A nanobody against the epsilon chain of bacterial ATP synthase

This site on the bacterial ATP synthase epsilon chain posed a problem of mixed chemistry. Its strands and loops placed nonpolar side chains beside carboxylates, so a binder had to cover the former without leaving the latter stripped of water and unpaired. Every structure and effect on binding described here was computed, and none was measured.

The target sequence was: MSETQITDTFDFELVSPERKLMSEKAWQVTVPGEEGNFGVRAGHSSLVSSIRPGLVEIVSNQGDAPTKIFIAGGFADVTASNCTILAEEALKFEELDRVEIEKEVSGLENKLSETKDDIETARYTKQLDLAKAKLTAVTGALAA

The starting nanobody, numbered sequentially rather than by an antibody scheme, was: EVQLVESGGGLVQAGGSLRLSCVASGITLGDHIMAWYRQPPGNERDWVATIHRKIPMYADSVKGRFTVSRDNAKNTLYLQMNSLEPEDTATYYCWDITNDIWGQGTLVTVSS

In silico complex, binder last:
Amino acid sequence: MSETQITDTFDFELVSPERKLMSEKAWQVTVPGEEGNFGVRAGHSSLVSSIRPGLVEIVSNQGDAPTKIFIAGGFADVTASNCTILAEEALKFEELDRVEIEKEVSGLENKLSETKDDIETARYTKQLDLAKAKLTAVTGALAA
Amino acid sequence: EVQLVESGGGLVQAGGSLRLSCVASGITLGDHIMAWYRQPPGNERDWVATIHRKIPMYADSVKGRFTVSRDNAKNTLYLQMNSLEPEDTATYYCWDITNDIWGQGTLVTVSS
């Protein structure tokens, strides 16, 4: 009776506009908060944080490989025993296609160089930031 | 029995406002994750807004015009719809995502 790590889990939920995507116990969840990545474990202080586009990593039990999910944005609502992510869009890491993402980035950069309308500039900029975040996630490298 | 009942729909001119209500019975909404969806005539259901505690999220098509809120004392979810356009015509549904329970819907018709 020496296992204590399993008792240090918390409830994790990932919810998208269409459904509850995940509902499970987790040992740790890493969140790309707007002020930097942060880790959530059982007993974490209460907080609400905006999520930058990026990877959420879920570790079910200590020592497990993480499940990686790309989140396009949303909010994390954290308490001592719960972490709920309200995602605008969520994709499994394995669904990210580097070649298509690179095409998307190039296409958006071209559109931005041609656009002078403030509304369209803002829209393309948001789309480009998202595409670059997907590219960073799939390549595992920080943008230089 | 758990029920969600929407009300407040009706006919309104473009530019107008409506407030939809979703009253829960047989369950306390509390911290439940709640949402509004809409189904335009002849189309699939589209997400409108979601709220968890005090944190709302909105579809791009309604940001700045619609506000989701809840009143836990009245066990009621609200959708305030301003600056309505004909494209907002749909049956609006309340959804308790936490329990996966839907209301029956309330029709909103926006005339030009």
């Amino acid at each position: 009776m020496s296992e204590t790590q399993i008792t240090d889990t918390f409830d994790f939920e990932l919810v998208s506009p269409e459904r509850k995507l995940m509902s499970e116990k987790a040992w740790q969840v890493t969140v790309p908060g707007e002020e930097g990545n942060f880790g959530v474990r059982a007993g974490h202080s209460s907080l609400v944080s905006s999520i930058r586009p990026g990877l959420v990593e879920i570790v079910s039990n200590q020592g497990d490989a993480p499940t990686k999910i790309f989140i396009a944005g949303g909010f994390a609502d954290v308490t001592a025993s719960n972490c709920t992510i309200l995602a605008e869009e969520a994709l499994k890491f394995e669904e990210l296609d580097r070649v298509e993402i690179e095409k998307e980035v190039s296409g958006l950069e071209n559109k931005l160089s041609e656009t002078k309308d403030d509304i369209e500039t803002a829209r393309y900029t948001k789309q480009l930031d998202l595409a670059k975040a997907k590219l960073t996630a799939v390549t595992g490298a920080l943008a230089a | 029995e758990v029920q969600l009942v929407e009300s407040g729909g009706g006919l309104v001119q473009a530019g107008g406002s409506l407030r939809l209500s979703c009253v829960a019975s047989g369950i306390t909404l509390g911290d439940h994750i709640m949402a509004w969806y809409r189904q335009p005539p002849g189309n699939e259901r589209d997400w409108v807004a979601t709220i968890h505690r005090k944190i709302p999220m909105y579809a791009d098509s309604v940001k700045g015009r619609f506000t989701v809120s809840r009143d836990n004392a009245k066990n009621t979810l609200y959708l305030q719809m301003n600056s309505l356009e004909p494209e907002d015509t749909a049956t609006y549904y309340c959804w308790d995502i936490t329990n996966d329970i839907w209301g029956q819907g309330t029709l909103v018709t926006v005339s030009s």

In the starting model, I33 of CDR1 lay against target V15, T84 and L86. In CDR2, H52 formed a hydrogen bond and R53 a salt bridge with target D77, while I55 and M57 covered the patch around target F75. Framework Y37 and W47 met the target loop at P17, and W95 of CDR3 rested on target E18 and R19. Each mutant was compared with its parent, the best design up to that point.

K54→R, in CDR2, ranked about level with the parent and was not kept. The lysine had no stable contact, and the arginine mutant could not be placed reliably.

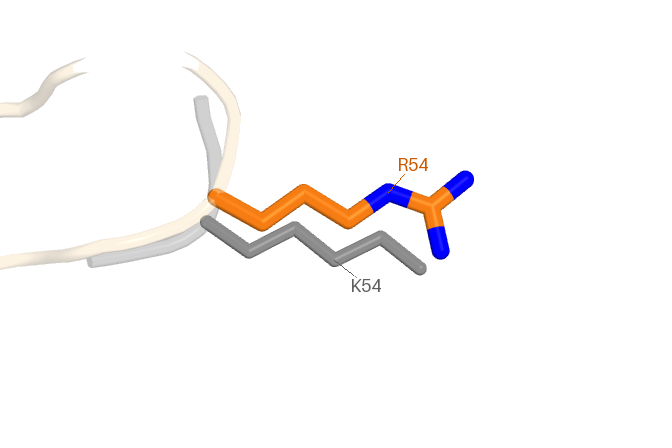
K54→R is shown with the old side chain gray and the new one orange; target residues, blue in close-ups, are too distant to appear. In every panel, a dashed line is a polar contact in that particular model; some don't hold up in repeat predictions, and the text doesn't count them.

The combination of I55→S, P56→V and T98→W ranked worse. Binder I55 had packed against target V48, F75 and D77, whereas P56 and T98 only grazed the surface. Serine plausibly gave up nonpolar contact, but without a dependable pose no single mutation could be blamed.

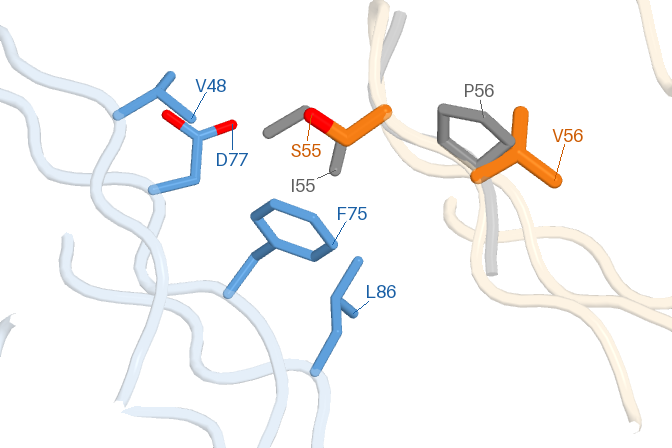
I55→S and P56→V are overlaid on the parent's pose beside target V48, F75, D77 and L86.

Together, I33→M, I55→E and M57→A were disfavored by the calculation. All three altered nonpolar contacts, including those of M57 with target F75, L86, A87 and E88. The new geometry was uncertain, but alanine would cover less surface, and glutamate might repel target D77.

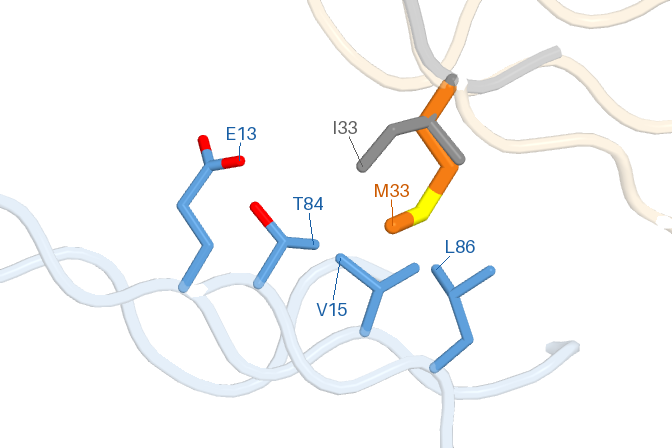
I33→M is overlaid on the parent's pose beside target E13, V15, T84 and L86.

R53→S was inferior by the score. Although no trustworthy pose emerged, a short, neutral serine could not replace the salt bridge to target D77, the likely cause of the loss.

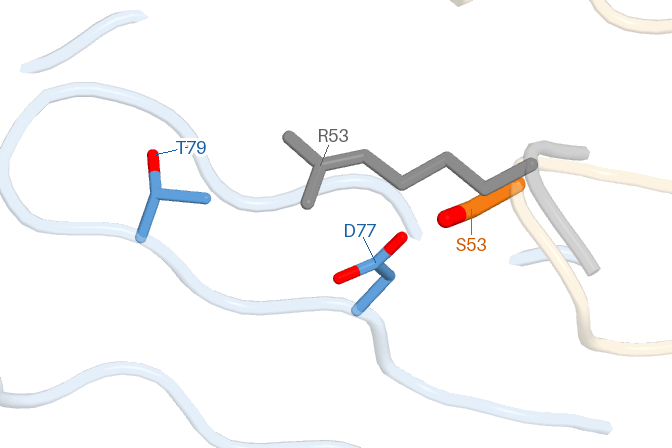
R53→S is shown with target D77 and T79.

Pairing I33→V with I55→G was predicted to destabilize the complex. Both mutations removed carbon from side chains that had rested on the target's strands, and glycine may also have loosened CDR2. The mutant's placement was too uncertain to confirm either idea.

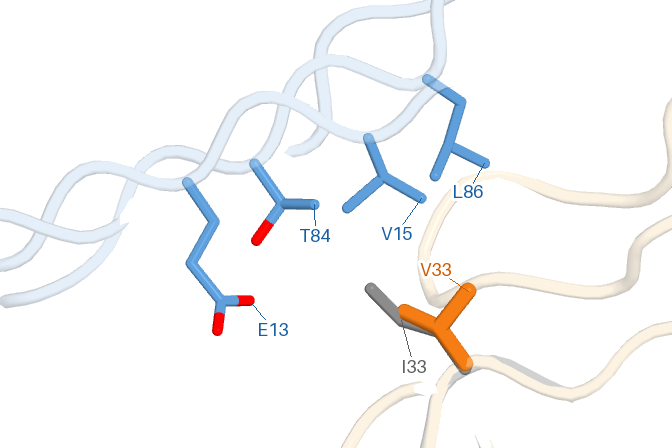
I33→V is superimposed on the parent's pose near target E13, V15, T84 and L86.

The mutant carrying I33→V, R53→I and M57→L ranked worse. It gave no reliable pose. Losing the charge beside target D77 was a plausible cause, though it could not be separated from the reshaping of two packing residues.

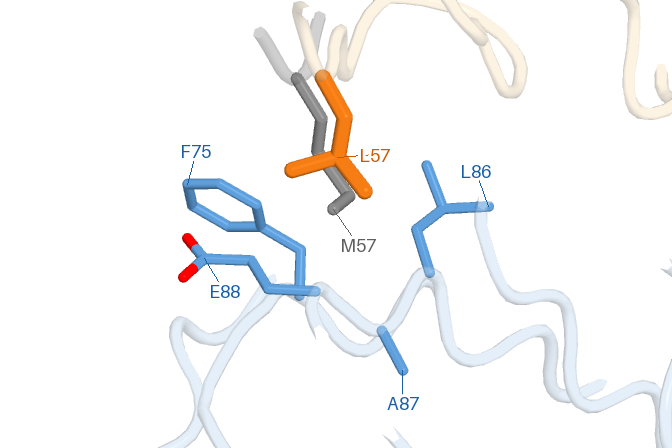
M57→L is shown with target F75, L86, A87 and E88.

P56→A, in CDR2, ranked better and became the parent. Proline had only brushed target F75, and alanine made no lasting contact, so the contacts did not explain the gain. Removing the ring may have relaxed the loop backbone.

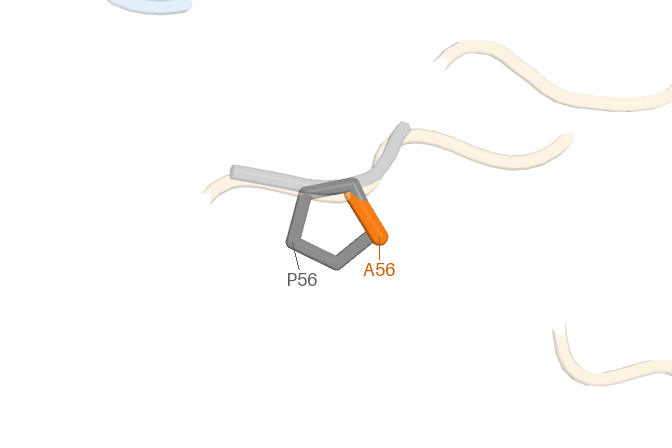
P56→A is shown with no target residue near enough to draw.

R53→Y was strongly disfavored. Arginine had still paired with target D77, and the tyrosine mutant could not be positioned with confidence. As with serine, the result suggested a need for positive charge, which bulk and a hydroxyl did not meet.

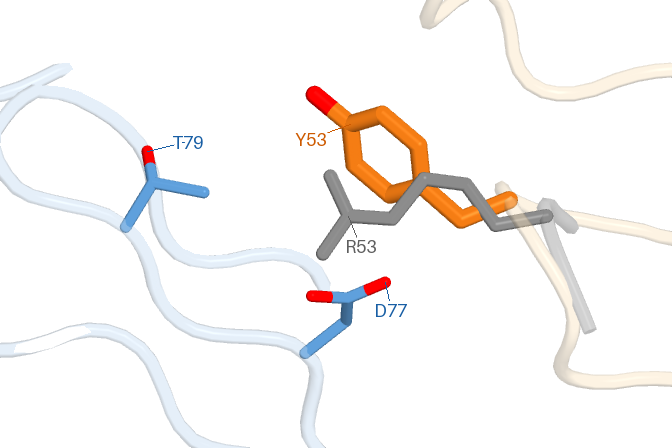
R53→Y is shown with target D77 and T79.

Introducing R53→K, A56→I and W95→R gave a mutant far superior by the score, and all three were carried forward. Lysine kept the salt bridge to target D77 and also packed against it, while I56 made no steady contact. In CDR3, a tryptophan that by now scarcely reached target R19 gave way to an arginine hydrogen-bonded to the backbone of target E18. These gains apparently outweighed the loss of contact between binder I55 and target D77, though their individual shares were unresolved.

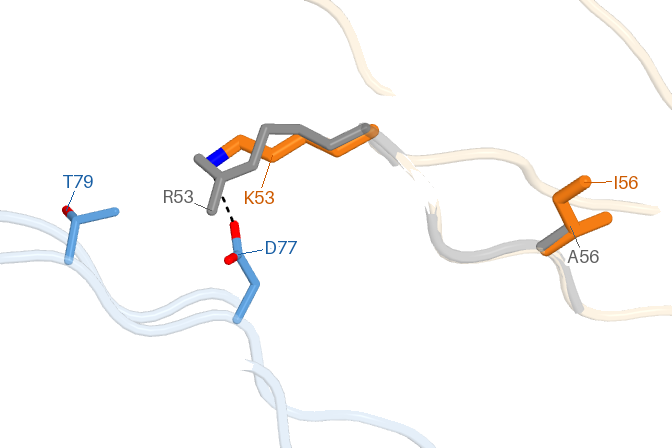
R53→K and A56→I are shown with target D77 and T79.

On this parent, K54→R ranked far worse. Unlike the unengaged lysine, arginine hydrogen-bonded to target S46, lay against target V48 and formed a salt bridge and a backbone hydrogen bond with target D77. However, binder H52 left target D77 for target E13, and binder I33 lost target L86. The new contacts may have cost more in displaced interactions than they returned.

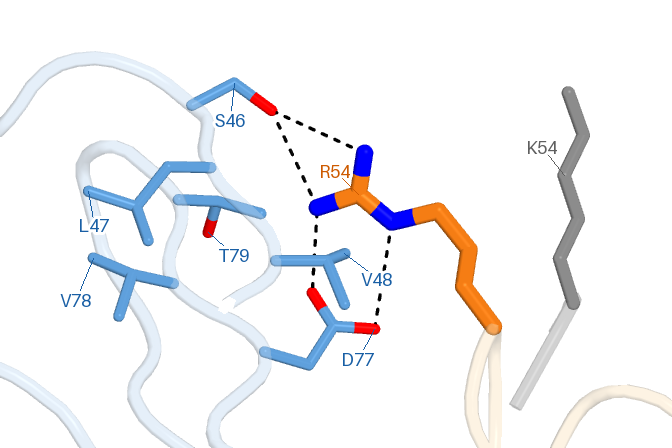
K54→R is shown with target S46, V48, D77 and their neighbors.

I33→V with I55→V was predicted to destabilize the complex greatly. Binder position 33 exchanged target L86 for V15, and position 55 retained target F75 but lost V48 and L86. Each side chain was only one carbon smaller, which suggested that this nonpolar patch demanded reach from one or both.

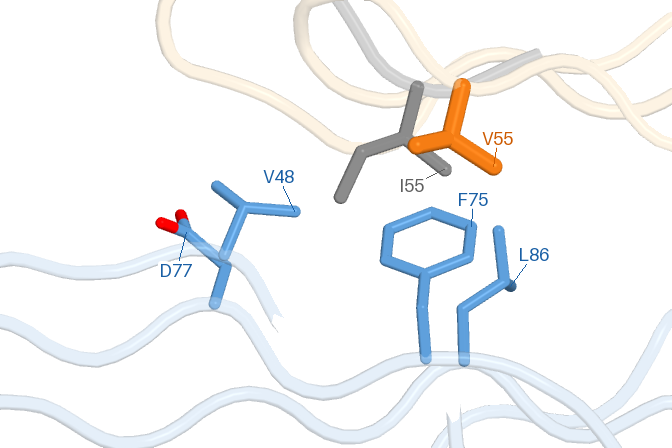
I55→V is shown with target V48, F75, D77 and L86.

The double reversion K53→R and R95→W was far inferior by the score. Arginine preserved the salt bridge to target D77 without lysine's packing, and tryptophan leaned on target E18 without bonding to its backbone. Because binder I56 remained, the earlier gain appeared to depend on K53, R95 or both.

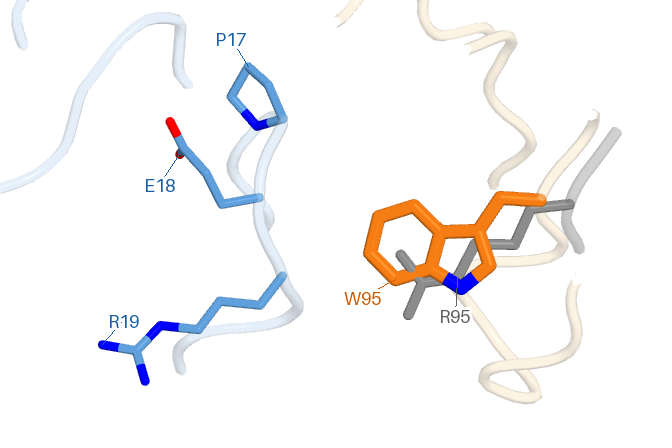
R95→W is shown with target P17, E18 and R19.

H52→Y ranked far worse. Histidine had hydrogen-bonded to target D77 and touched target L86, whereas tyrosine bonded to target E13 and lay on target T84. Binder K53 also lost its salt bridge, and binder I33 its contact with target L86. Target D77 was thus deprived of two polar partners, probably at considerable cost.

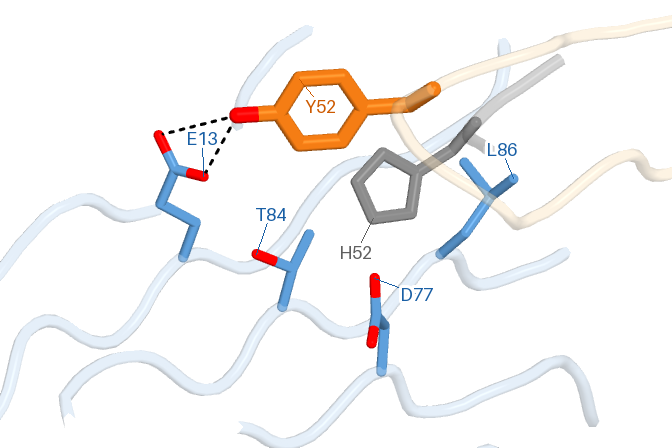
H52→Y is shown with target E13, D77, T84 and L86.

Combining H52→Y, K53→R and R95→W was heavily disfavored. The parent's residues had bonded to target D77 and the E18 backbone, but what replaced those bonds could not be modelled reliably. The reversions evidently did not rescue the tyrosine.

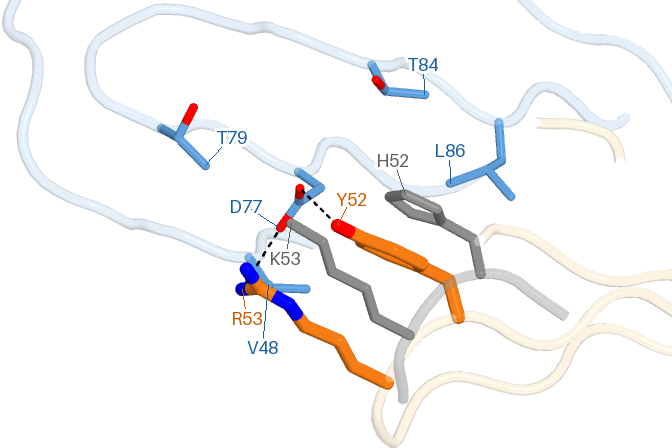
H52→Y and K53→R are shown with target V48, D77, T79, T84 and L86.

K54→E together with R95→W ranked worse. Neither lysine nor glutamate at position 54 held a steady contact, while position 95 traded its bond to the target E18 backbone for packing on target R19. That lost bond was a possible cause, as was adding negative charge near an acidic surface.

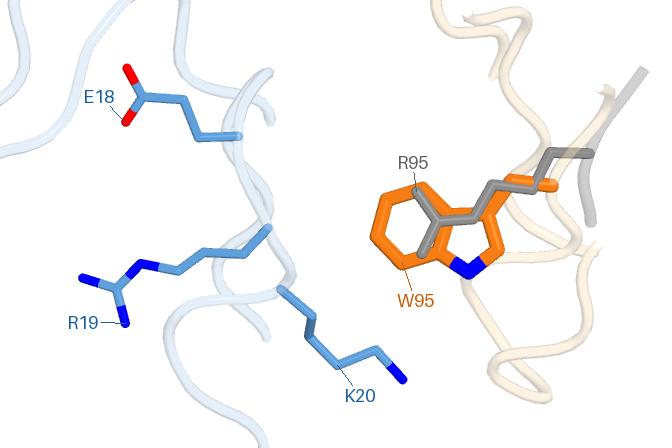
R95→W is shown with target E18, R19 and K20.

The calculation on I33→Q with R95→Y predicted a less stable complex. Glutamine left target L86 for V15 and the S16 backbone, and tyrosine found no lasting partner in place of target E18. The binder shifted, so that its T50 replaced Y37 at the target P17 backbone and its H52 moved from target D77 to E13. The new bonds seemingly failed to compensate for those surrendered.

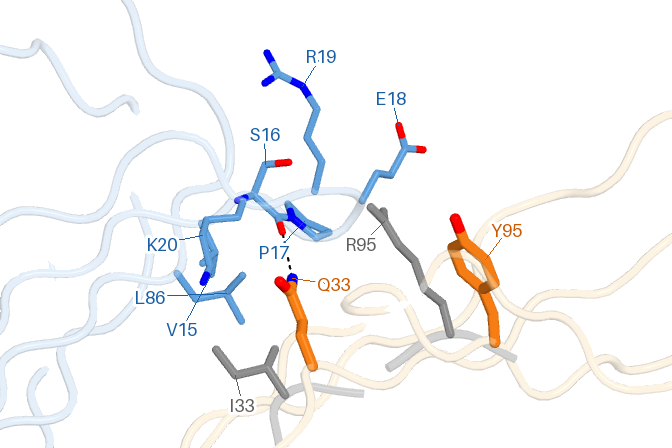
I33→Q and R95→Y are shown with target V15 through K20 and L86.

H52→Y with K54→R ranked better, and both were kept. In a shifted pose, tyrosine left target D77 and L86, hydrogen-bonded to target E13 and packed against it, V15 and T84. Arginine, replacing an idle lysine, engaged target D77 through a salt bridge and a backbone hydrogen bond, rested on target V48 and bonded to target S46 and the V78 backbone. Each mutation alone had ranked far worse on this same parent. A reasonable inference was that tyrosine filled the space by target E13 better than a displaced histidine, while arginine supplied the partner that target D77 had lost.

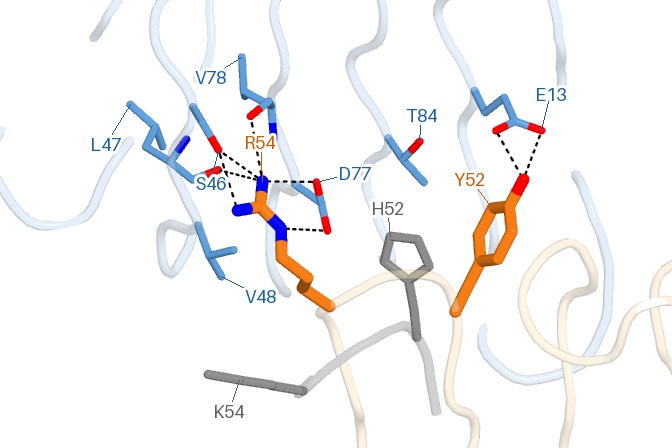
H52→Y and K54→R are shown with target E13, S46, V48, D77, V78 and T84.

This mutant was the best overall. It carried H52→Y, R53→K, K54→R, P56→I and W95→R, ranked far better than the start and had a confidently predicted interface.

Its sequence was: EVQLVESGGGLVQAGGSLRLSCVASGITLGDHIMAWYRQPPGNERDWVATIYKRIIMYADSVKGRFTVSRDNAKNTLYLQMNSLEPEDTATYYCRDITNDIWGQGTLVTVSS

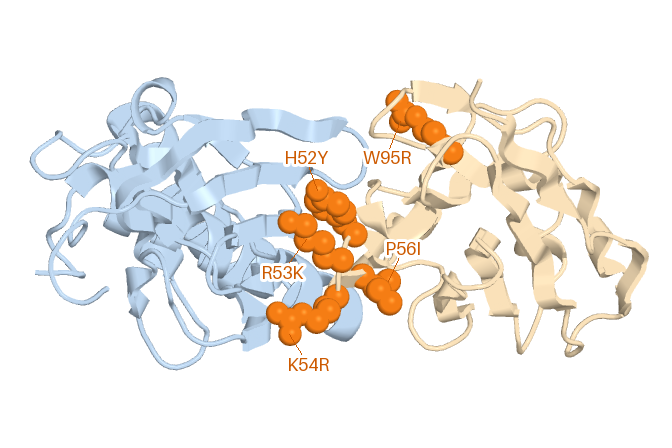
The final complex is shown with the target pale blue, the binder pale orange and the side chains that differ from the start as orange spheres.

The predictions favored a binder that covered the nonpolar strands and gave the neighboring carboxylates partners. CDR2 carried most of this interface: Y52 and K53 finally met target E13 by a hydrogen bond and a salt bridge, R54 held target D77, and I55 and M57 covered target F75 and L86. Binder I33 lay on target V15 and K20, while Y37, W47, T50 and R95 engaged the target loop at P17 and E18. The preferred designs had full-sized nonpolar side chains at 33, 55 and 57, a cation at 53 and a long hydrogen-bond donor at 95, although several of these were tested only in combination. The calculations argued against shrinking the packing residues, neutralizing position 53, leaving target D77 unpaired, or introducing Y52 or R54 without the other.